Nanobody design against a Sphingomonas SpoVT-AbrB domain-containing protein

Target, the SpoVT-AbrB domain-containing protein from Sphingomonas: MDGNELERIAGPHDSKAAKIRALNEAGVSTTDISTFLGIRYQHTYNVLLRAGRIKRDSDTGEQAPVLALDVGSDGTVVLPASVLDDFDLQQGGQLFVRQTPDGLLLMPRQAAIAEMARVAAERMPEHASLLKSLLQGYTD

Starting nanobody, numbered sequentially along the chain like the target: QVQLVESGGGLVQAGGSLRLSCAASGSIFSIAIMGWYRQAPGKQRELVAAIIGSDRTNYADSVKGRFTLSRDNAKNTVYLQMNSLKPEDTAVYYCNVLLLGNYWGQGTQVTVSS

This is the structural model for those sequences.
């Protein structure tokens, strides 16, 4: 659906919530609505959730589309802006990688810290509370 | 893989000082917890000191005020400065790195004679 058609559907409505609902009824995805209106995905999602148009993410696949990312011949992968926003990496930063049997698990900093606390509890239970105390509030 | 190289152990008289070093190679990040554990014969391994980032540290009560743990992030190296050593500090000291895995050094012997 092109931008002229999106504007025709959204244009008669006075609020972003009304625009969101109208675009959804016309079959526009949550992601595309967010892009067209220049708003965050979570805002669109919450409007549709309150309107009863979608279920929580655990019940559907609508929240997170599958991404195809190209790997360059030098091994580079370019993360799209939506992924950077989800990981709070708009200003740069790090992802931490764990290899799994099925692929790679990429973790932002806070998820990696939580995983370290889990490993401490599993592997060093006698010292887990001290190590968790060290991790608590760490923002470096 | 993370590889750890410990140094600085040895024999010292009570009241003396030693400095242990642990250099880490491989994929080490600032979020890693690095530290030292010790084990005396017939005893359980105990945490001595741990550090995350540049200066956030915790110490066992038995070493507080006598031992100082520091970290050089550029070299991926931690140092344990051990002052006012006592015979009860005698143990094998193990370097540990906790990241998305749990990595141990081979240990270095510290012996404090009375």
């Amino acid at each position: 659906m092109d931008g002229n058609e999106l504007e025709r559907i959204a244009g008669p409505h006075d609020s972003k919530a009304a625009k969101i609902r109208a675009l959804n009824e016309a079959g526009v995805s949550t992601t595309d609505i967010s892009t067209f209106l220049g708003i965050r995905y979570q805002h669109t999602y919450n409007v549709l959730l309150r309107a009863g148009r979608i279920k929580r993410d655990s019940d559907t696949g609508e929240q997170a589309p599958v991404l195809a990312l190209d790997v360059g011949s030098d091994g580079t992968v370019v993360l799209p802006a939506s992924v950077l926003d989800d990981f709070d990496l708009q200003q740069g930063g790090q992802l931490f990688v764990r290899q799994t049997p099925d692929g790679l698990l990429l973790m932002p900093r806070q998820a990696a810290i939580a995983e370290m606390a889990r490993v401490a509890a599993e592997r060093m239970p006698e010292h887990a509370s001290l190590l968790k105390s060290l991790l608590q509030g760490y923002t470096d | 893989q993370v590889q750890l190289v410990e140094s600085g152990g040895g024999l010292v008289q009570a009241g003396g000082s030693l400095r242990l070093s642990c250099a880490a190679s491989g994929s080490i990040f600032s979020i890693a917890i690095m530290g030292w554990y010790r084990q005396a014969p017939g005893k359980q391994r105990e945490l001595v000191a741990a550090i995350i980032g540049s200066d956030r540290t915790n110490y066992a009560d038995s070493v507080k005020g006598r031992f100082t743990l520091s970290r050089d992030n550029a070299k991926n190296t931690v140092y344990l400065q051990m002052n006012s050593l006592k015979p009860e500090d005698t143990a094998v000291y193990y370097c540990n790195v906790l990241l998305l895995g749990n990595y141990w050094g081979q240990g270095t012997q510290v012996t404090v004679s009375s």

All structures and binding effects described here are computed predictions, not laboratory measurements.

Round 1. With I31E+N58W+L100N+N102F, predicted affinity falls. The variant has no reliable pose, so only the old contacts offer clues. Binder I31 in CDR1 rests on target F96, R109 and M116, and L100 in CDR3 on target M107, A112 and E115. Making both polar plausibly weakens this packing, but the four mutations cannot be judged separately. The starting design remains the template.

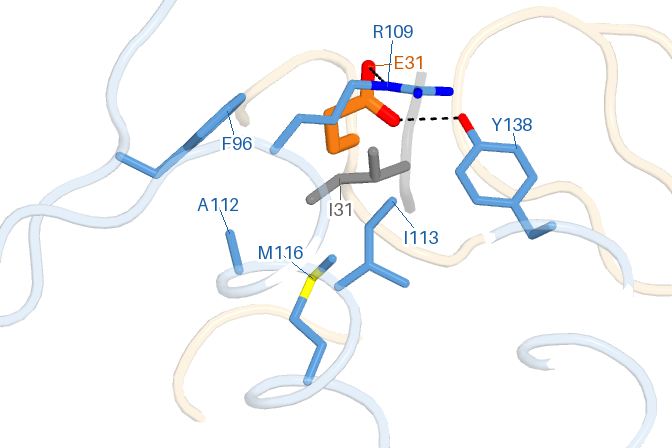
I31E near target F96, R109 and M116, with the old side chain gray, the new one orange and target residues blue. The close-ups each come from a single predicted structure, whose polar contacts are dashed; some don't hold up in repeat predictions, and the text doesn't count them.

Round 2. I52A comes out ahead in the prediction and becomes the template. In CDR2, isoleucine packs against target L134 and Y138, while alanine keeps only Y138. A backbone hydrogen bond to that tyrosine passes from binder S30 to I31, and binder N102 settles against target R123, although some other contacts lapse. The smaller side chain may let the loops seat more comfortably.

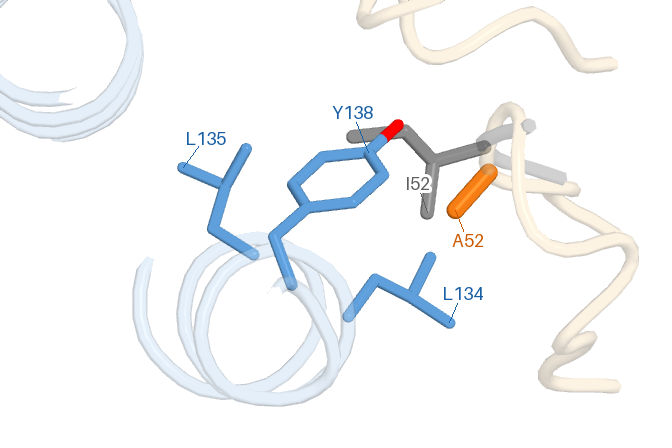
I52A with target L134, L135 and Y138.

Round 3. T57F+N58K+L98E+L100R is predicted to be severely damaging, and the template stays. No dependable pose emerges. In the template, CDR3 residue L98 lies against target V119, M124 and L131, and L100 covers target F96, R98, M107, A112 and E115. The cost of burying charges on these largely nonpolar surfaces is a likely cause, though the CDR2 mutations may contribute.

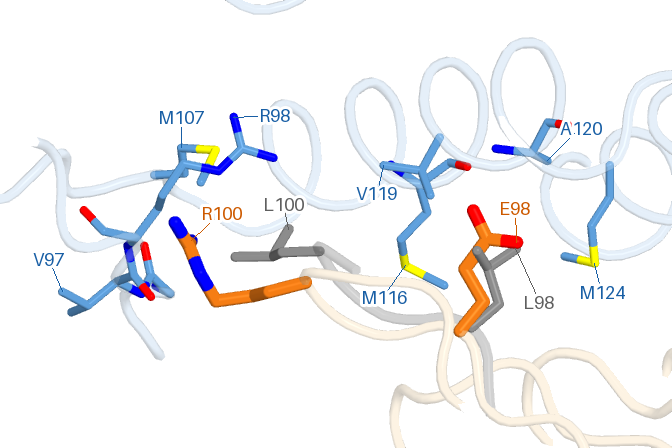
L100R and L98E laid onto the earlier design's pose, with target F96, R98, M107, V119 and M124.

Round 4. Predicted affinity falls sharply with F29R+N96D+L98M+L99M, which is dropped. The model cannot place this variant with confidence. The mutations remove the aromatic packing of binder F29 on target F96 and reshape binder L98, while binder N96 and L99 only graze the target to begin with. Which change matters most is unresolved.

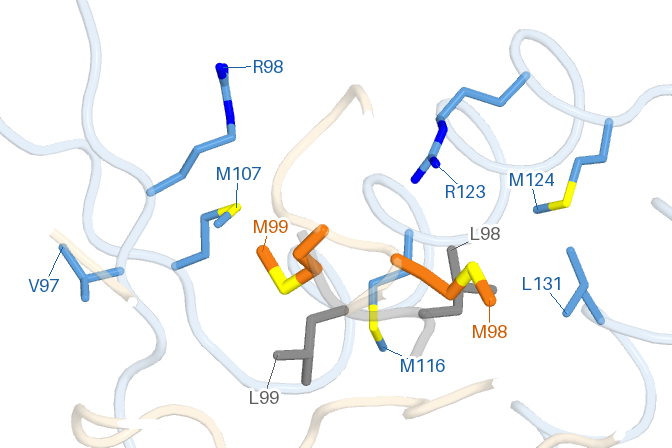
L98M and L99M with target M116, M124 and L131.

Round 5. N96R comes out behind in the prediction and is not kept. Asparagine and arginine at this CDR3 position both merely brush target M124. Elsewhere the packing shifts, with binder L98 leaving target V119 and binder I31 trading target Y138 for R109. The effect therefore seems indirect, perhaps through the shape of CDR3.

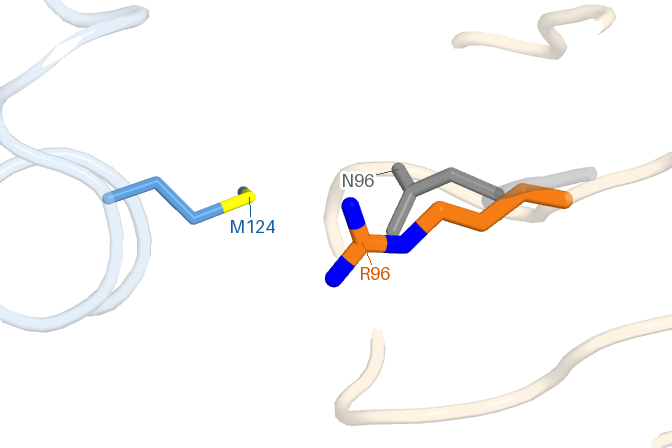
N96R beside target M124.

Round 6. N96S also lowers predicted affinity, leaving the template unchanged. Serine makes no lasting contact with the target. Binder L98 picks up target M116, but binder I33 loses target L131 and binder N102 loses target R123. Since both a larger and a smaller residue fare worse, asparagine may support the loop in a way its faint target contact does not reveal.

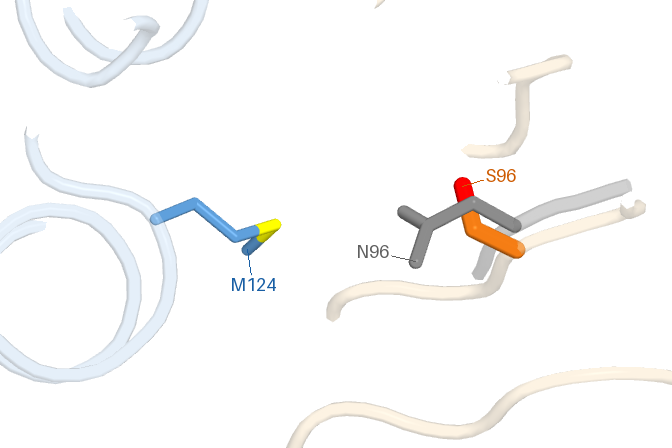
N96S beside target M124.

Round 7. F29Y is predicted to be tolerated, with no clear gain, so the template keeps F29. Both CDR1 rings pack against target F96. The aromatic ring seems to supply the useful contact, and the added hydroxyl makes little difference.

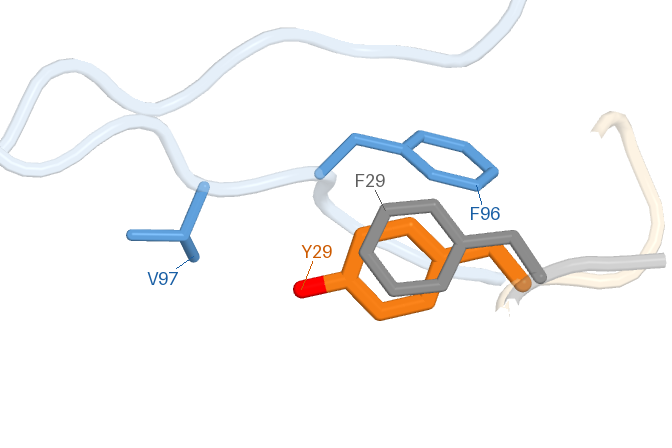
F29Y with target F96 and V97.

Round 8. For L98I, predicted affinity falls, and leucine is retained. Isoleucine still meets target V119 and M124 but exchanges L131 for A120, and binder I33 also loses target L131. The two isomers are similarly hydrophobic, which points to shape: branching next to the backbone may fit these target helices less well.

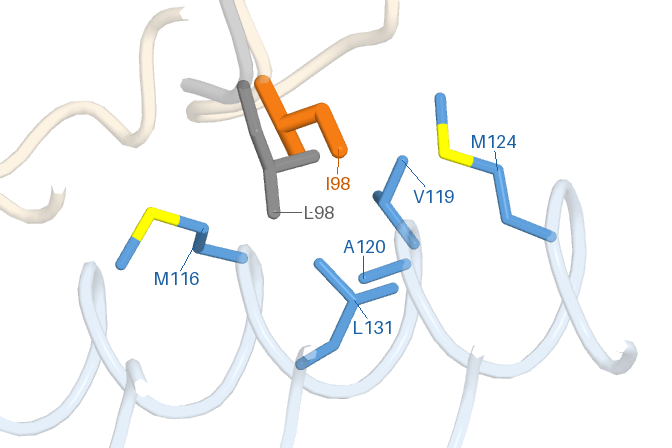
L98I among target V119, A120, M124 and L131.

Round 9. L100S comes out far behind in the prediction and is discarded. Its binding pose is uncertain. The template's leucine spreads over target F96, R98, M107, A112 and E115, and its backbone hydrogen-bonds to target R98. A short, polar serine could hardly fill that space, suggesting that this side chain anchors CDR3.

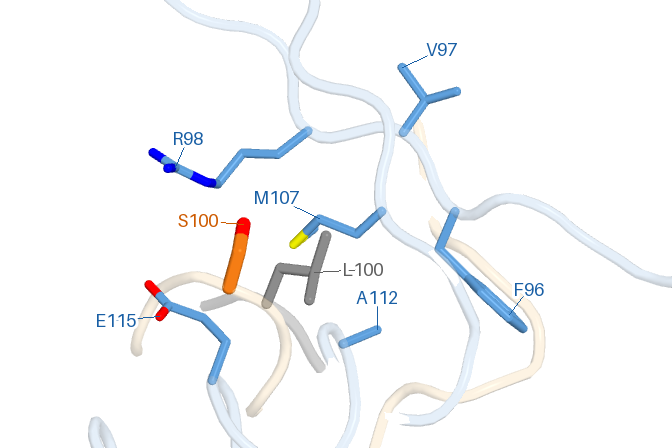
L100S with target F96, R98, M107, A112 and E115.

Round 10. L98V brings a steep fall in predicted affinity, so the template stands. There is no trustworthy pose to inspect. Valine branches next to the backbone as isoleucine does, and is shorter still. The larger penalty fits the idea that leucine's reach and shape are needed to span target V119, M124 and L131.

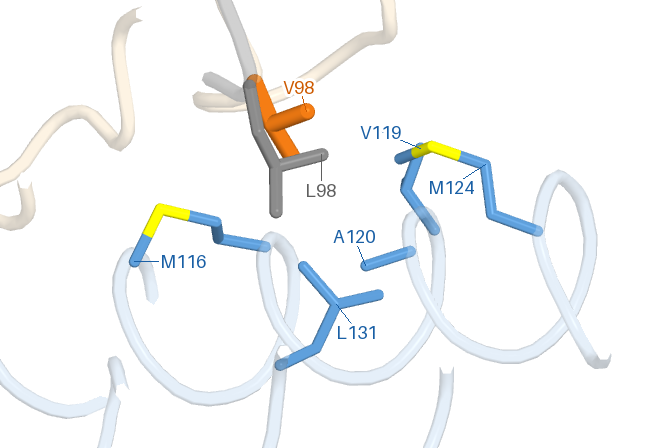
L98V with target V119, M124 and L131.

Round 11. Predicted affinity holds about level with I33V, which is not adopted. In CDR1, isoleucine packs against target L131, L134 and L135, whereas valine only skims them, along with M116 and Y138. The looser fit carries no evident cost, so this position appears less sensitive to size than binder position 98.

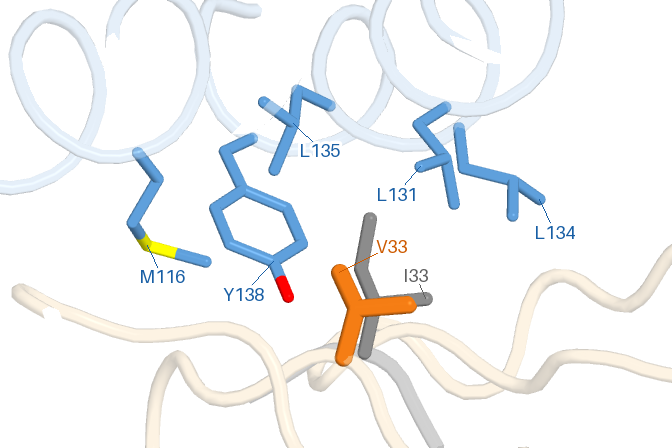
I33V facing target L131, L134 and L135.

Round 12. I31A is predicted to be damaging and is set aside. Alanine preserves the contact with target F96 and the backbone hydrogen bond to target Y138, but gives up isoleucine's packing on M116 and Y138. New contacts from binder I33, A52 and S54 apparently do not compensate. A larger nonpolar side chain seems useful for bridging these target residues.

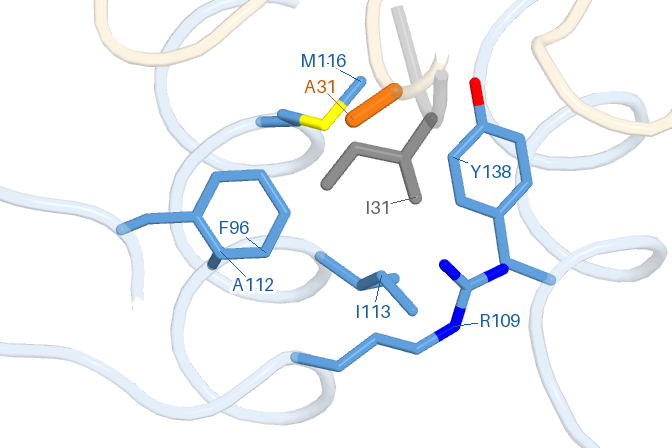
I31A with target F96, M116 and Y138.

Round 13. With L100E, predicted affinity falls a long way, and the template is unchanged. Glutamate forms a salt bridge with target R98 and lies against target M116, but leucine's packing on target F96, M107, A112 and E115 is gone, as is its backbone hydrogen bond. The charge pair seems a poor substitute for nonpolar filling, consistent with the serine result.

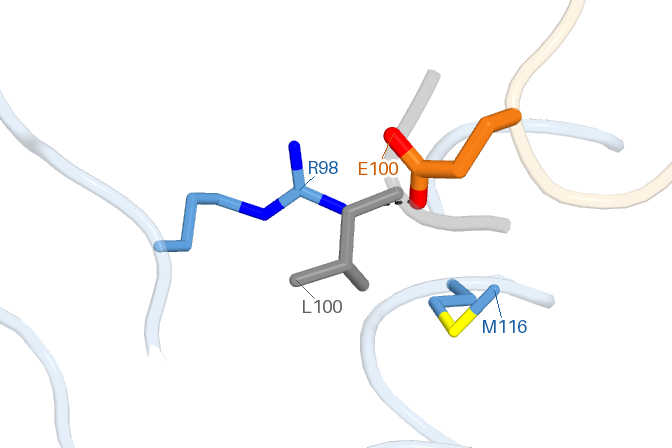
L100E with target R98 and M116, the old binder laid onto the new pose.

Round 14. F29Y+I33M+S54N+L99M comes out behind in the prediction and is not carried forward. Binder Y29 and N54 add hydrogen bonds to the backbone of target V97 and G137, respectively, and M33 keeps the same leucine partners. However, binder L100 loses its backbone bond to target R98, and binder R56 lifts off target L134. These losses may outweigh the gains. F29Y was neutral alone, but the cost cannot be assigned to any one mutation.

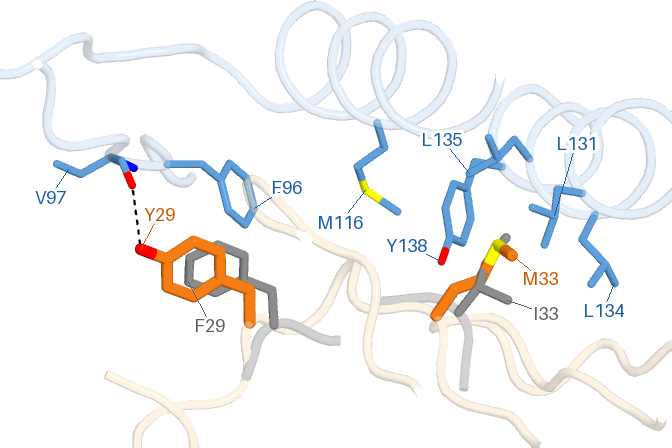
I33M and F29Y with target F96, V97, L131, L134 and L135.

Round 15. Predicted affinity rises with G53E, which joins I52A in the template. Glycine in CDR2 offers only a backbone hydrogen bond to target Y138. Glutamate keeps that bond, packs against the tyrosine and forms a salt bridge with target R109. Unlike L100E, it adds a charge pair without sacrificing an existing side chain's packing, which may explain the benefit.

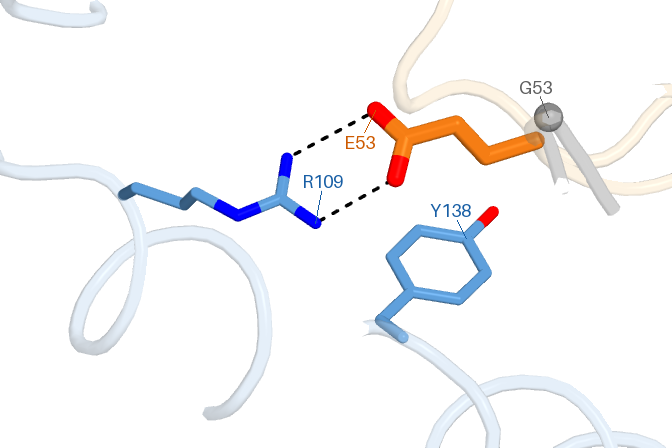
G53E with target R109 and Y138.

Round 16. R56N+N58G+L99M+N102M is predicted to be advantageous, and all four mutations enter the template. In CDR2, N56 retains the hydrogen bond to the backbone of target L134 and packs on that residue instead of G137, while G58 makes only glancing contact. In CDR3, M99 still just grazes target M116, and M102 presents a less polar side chain to target R123 and M124. Binder S30 gains a hydrogen bond to target Q94 and framework L47 engages target H127, though binder I31 and I33 lose some contacts. The gain belongs to the set as a whole.

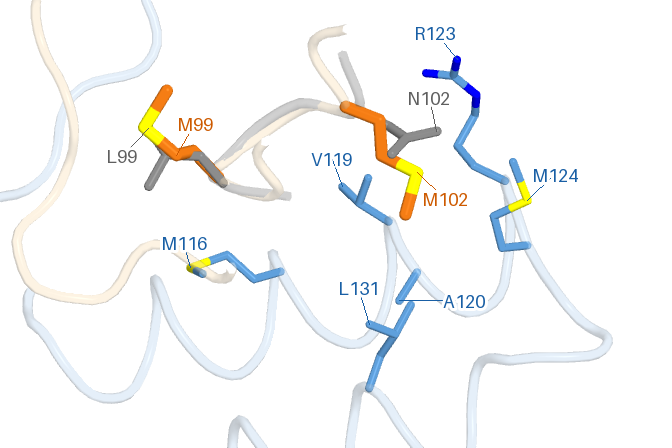
N102M and L99M with target M116, R123 and M124.

Round 17. G101P is predicted to be highly damaging, so glycine stays. No convincing pose is found. The CDR3 glycine scarcely reaches target V119, so lost contact explains little. Proline restricts the backbone and lacks an amide hydrogen, and it may distort the turn that positions the neighbouring L100.

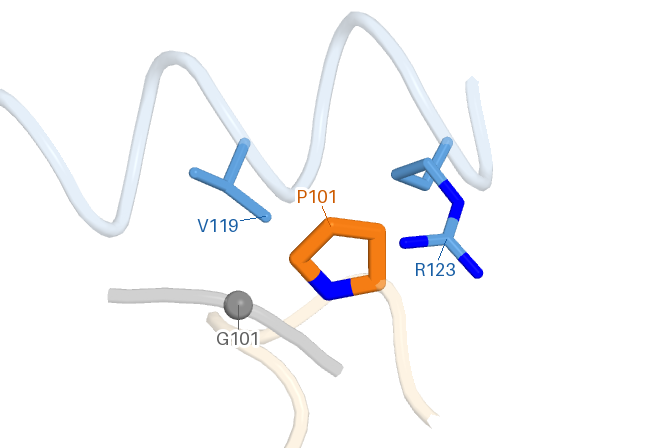
G101P laid onto the earlier design's pose, near target V119 and R123.

Round 18. Y59F leaves predicted affinity essentially unchanged, and the template keeps tyrosine. Either CDR2 ring has only marginal contact with target L130, so the hydroxyl appears to matter little to the interface.

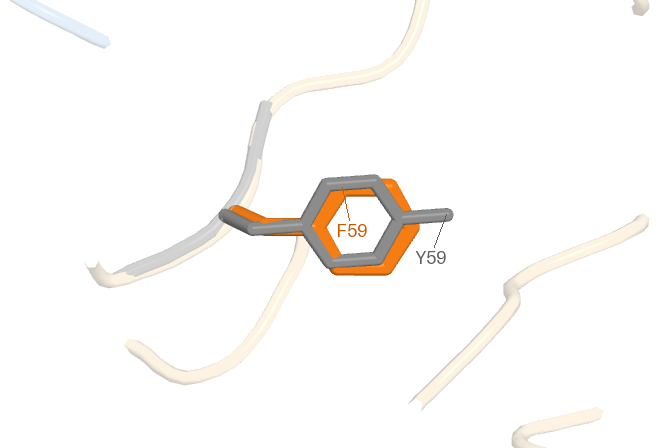
Y59F, with no target residue close enough to be drawn.

The best design is the template from round 16, carrying I52A+G53E+R56N+N58G+L99M+N102M. It comes out far ahead of the start in the prediction, although its modelled interface is only moderately certain.

Final nanobody: QVQLVESGGGLVQAGGSLRLSCAASGSIFSIAIMGWYRQAPGKQRELVAAIAESDNTGYADSVKGRFTLSRDNAKNTVYLQMNSLKPEDTAVYYCNVLMLGMYWGQGTQVTVSS

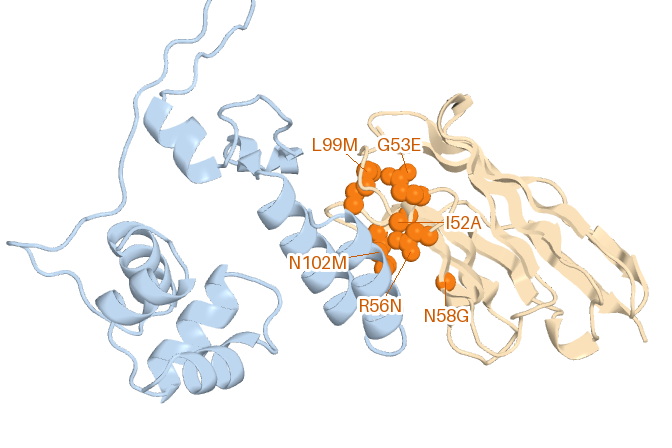
The whole final complex, with the target pale blue, the binder pale orange and side chains that differ from the start as orange spheres.

Against this target, the predictions favor closely fitted nonpolar side chains in CDR3 and CDR1. Leucine is preferred at binder position 100, against target R98, M107, A112 and E115, and at binder position 98, against target V119. Binder position 31 favors isoleucine over alanine for spanning target F96, M116 and Y138. Position 29 accepts phenylalanine or tyrosine on target F96, and position 33 accepts isoleucine or valine by target L134 and L135. Framework Y37, L47 and W104 add packing around target M124, H127 and L130, but were never varied.

Around target Y138, the predictions favor a small residue at binder position 52 and glutamate at 53. The final model keeps that glutamate's packing on Y138 but not its salt bridge to target R109, so the charge pair is uncertain. Binder N56, G58, M99 and M102 are supported only as a group.

The predictions argue against polar or charged replacements for binder L100, isoleucine or valine in place of L98, and proline at 101. They also favor keeping binder N96 despite its slight contact. In these models, a new hydrogen bond or salt bridge is no assurance of a gain when established packing is given up for it.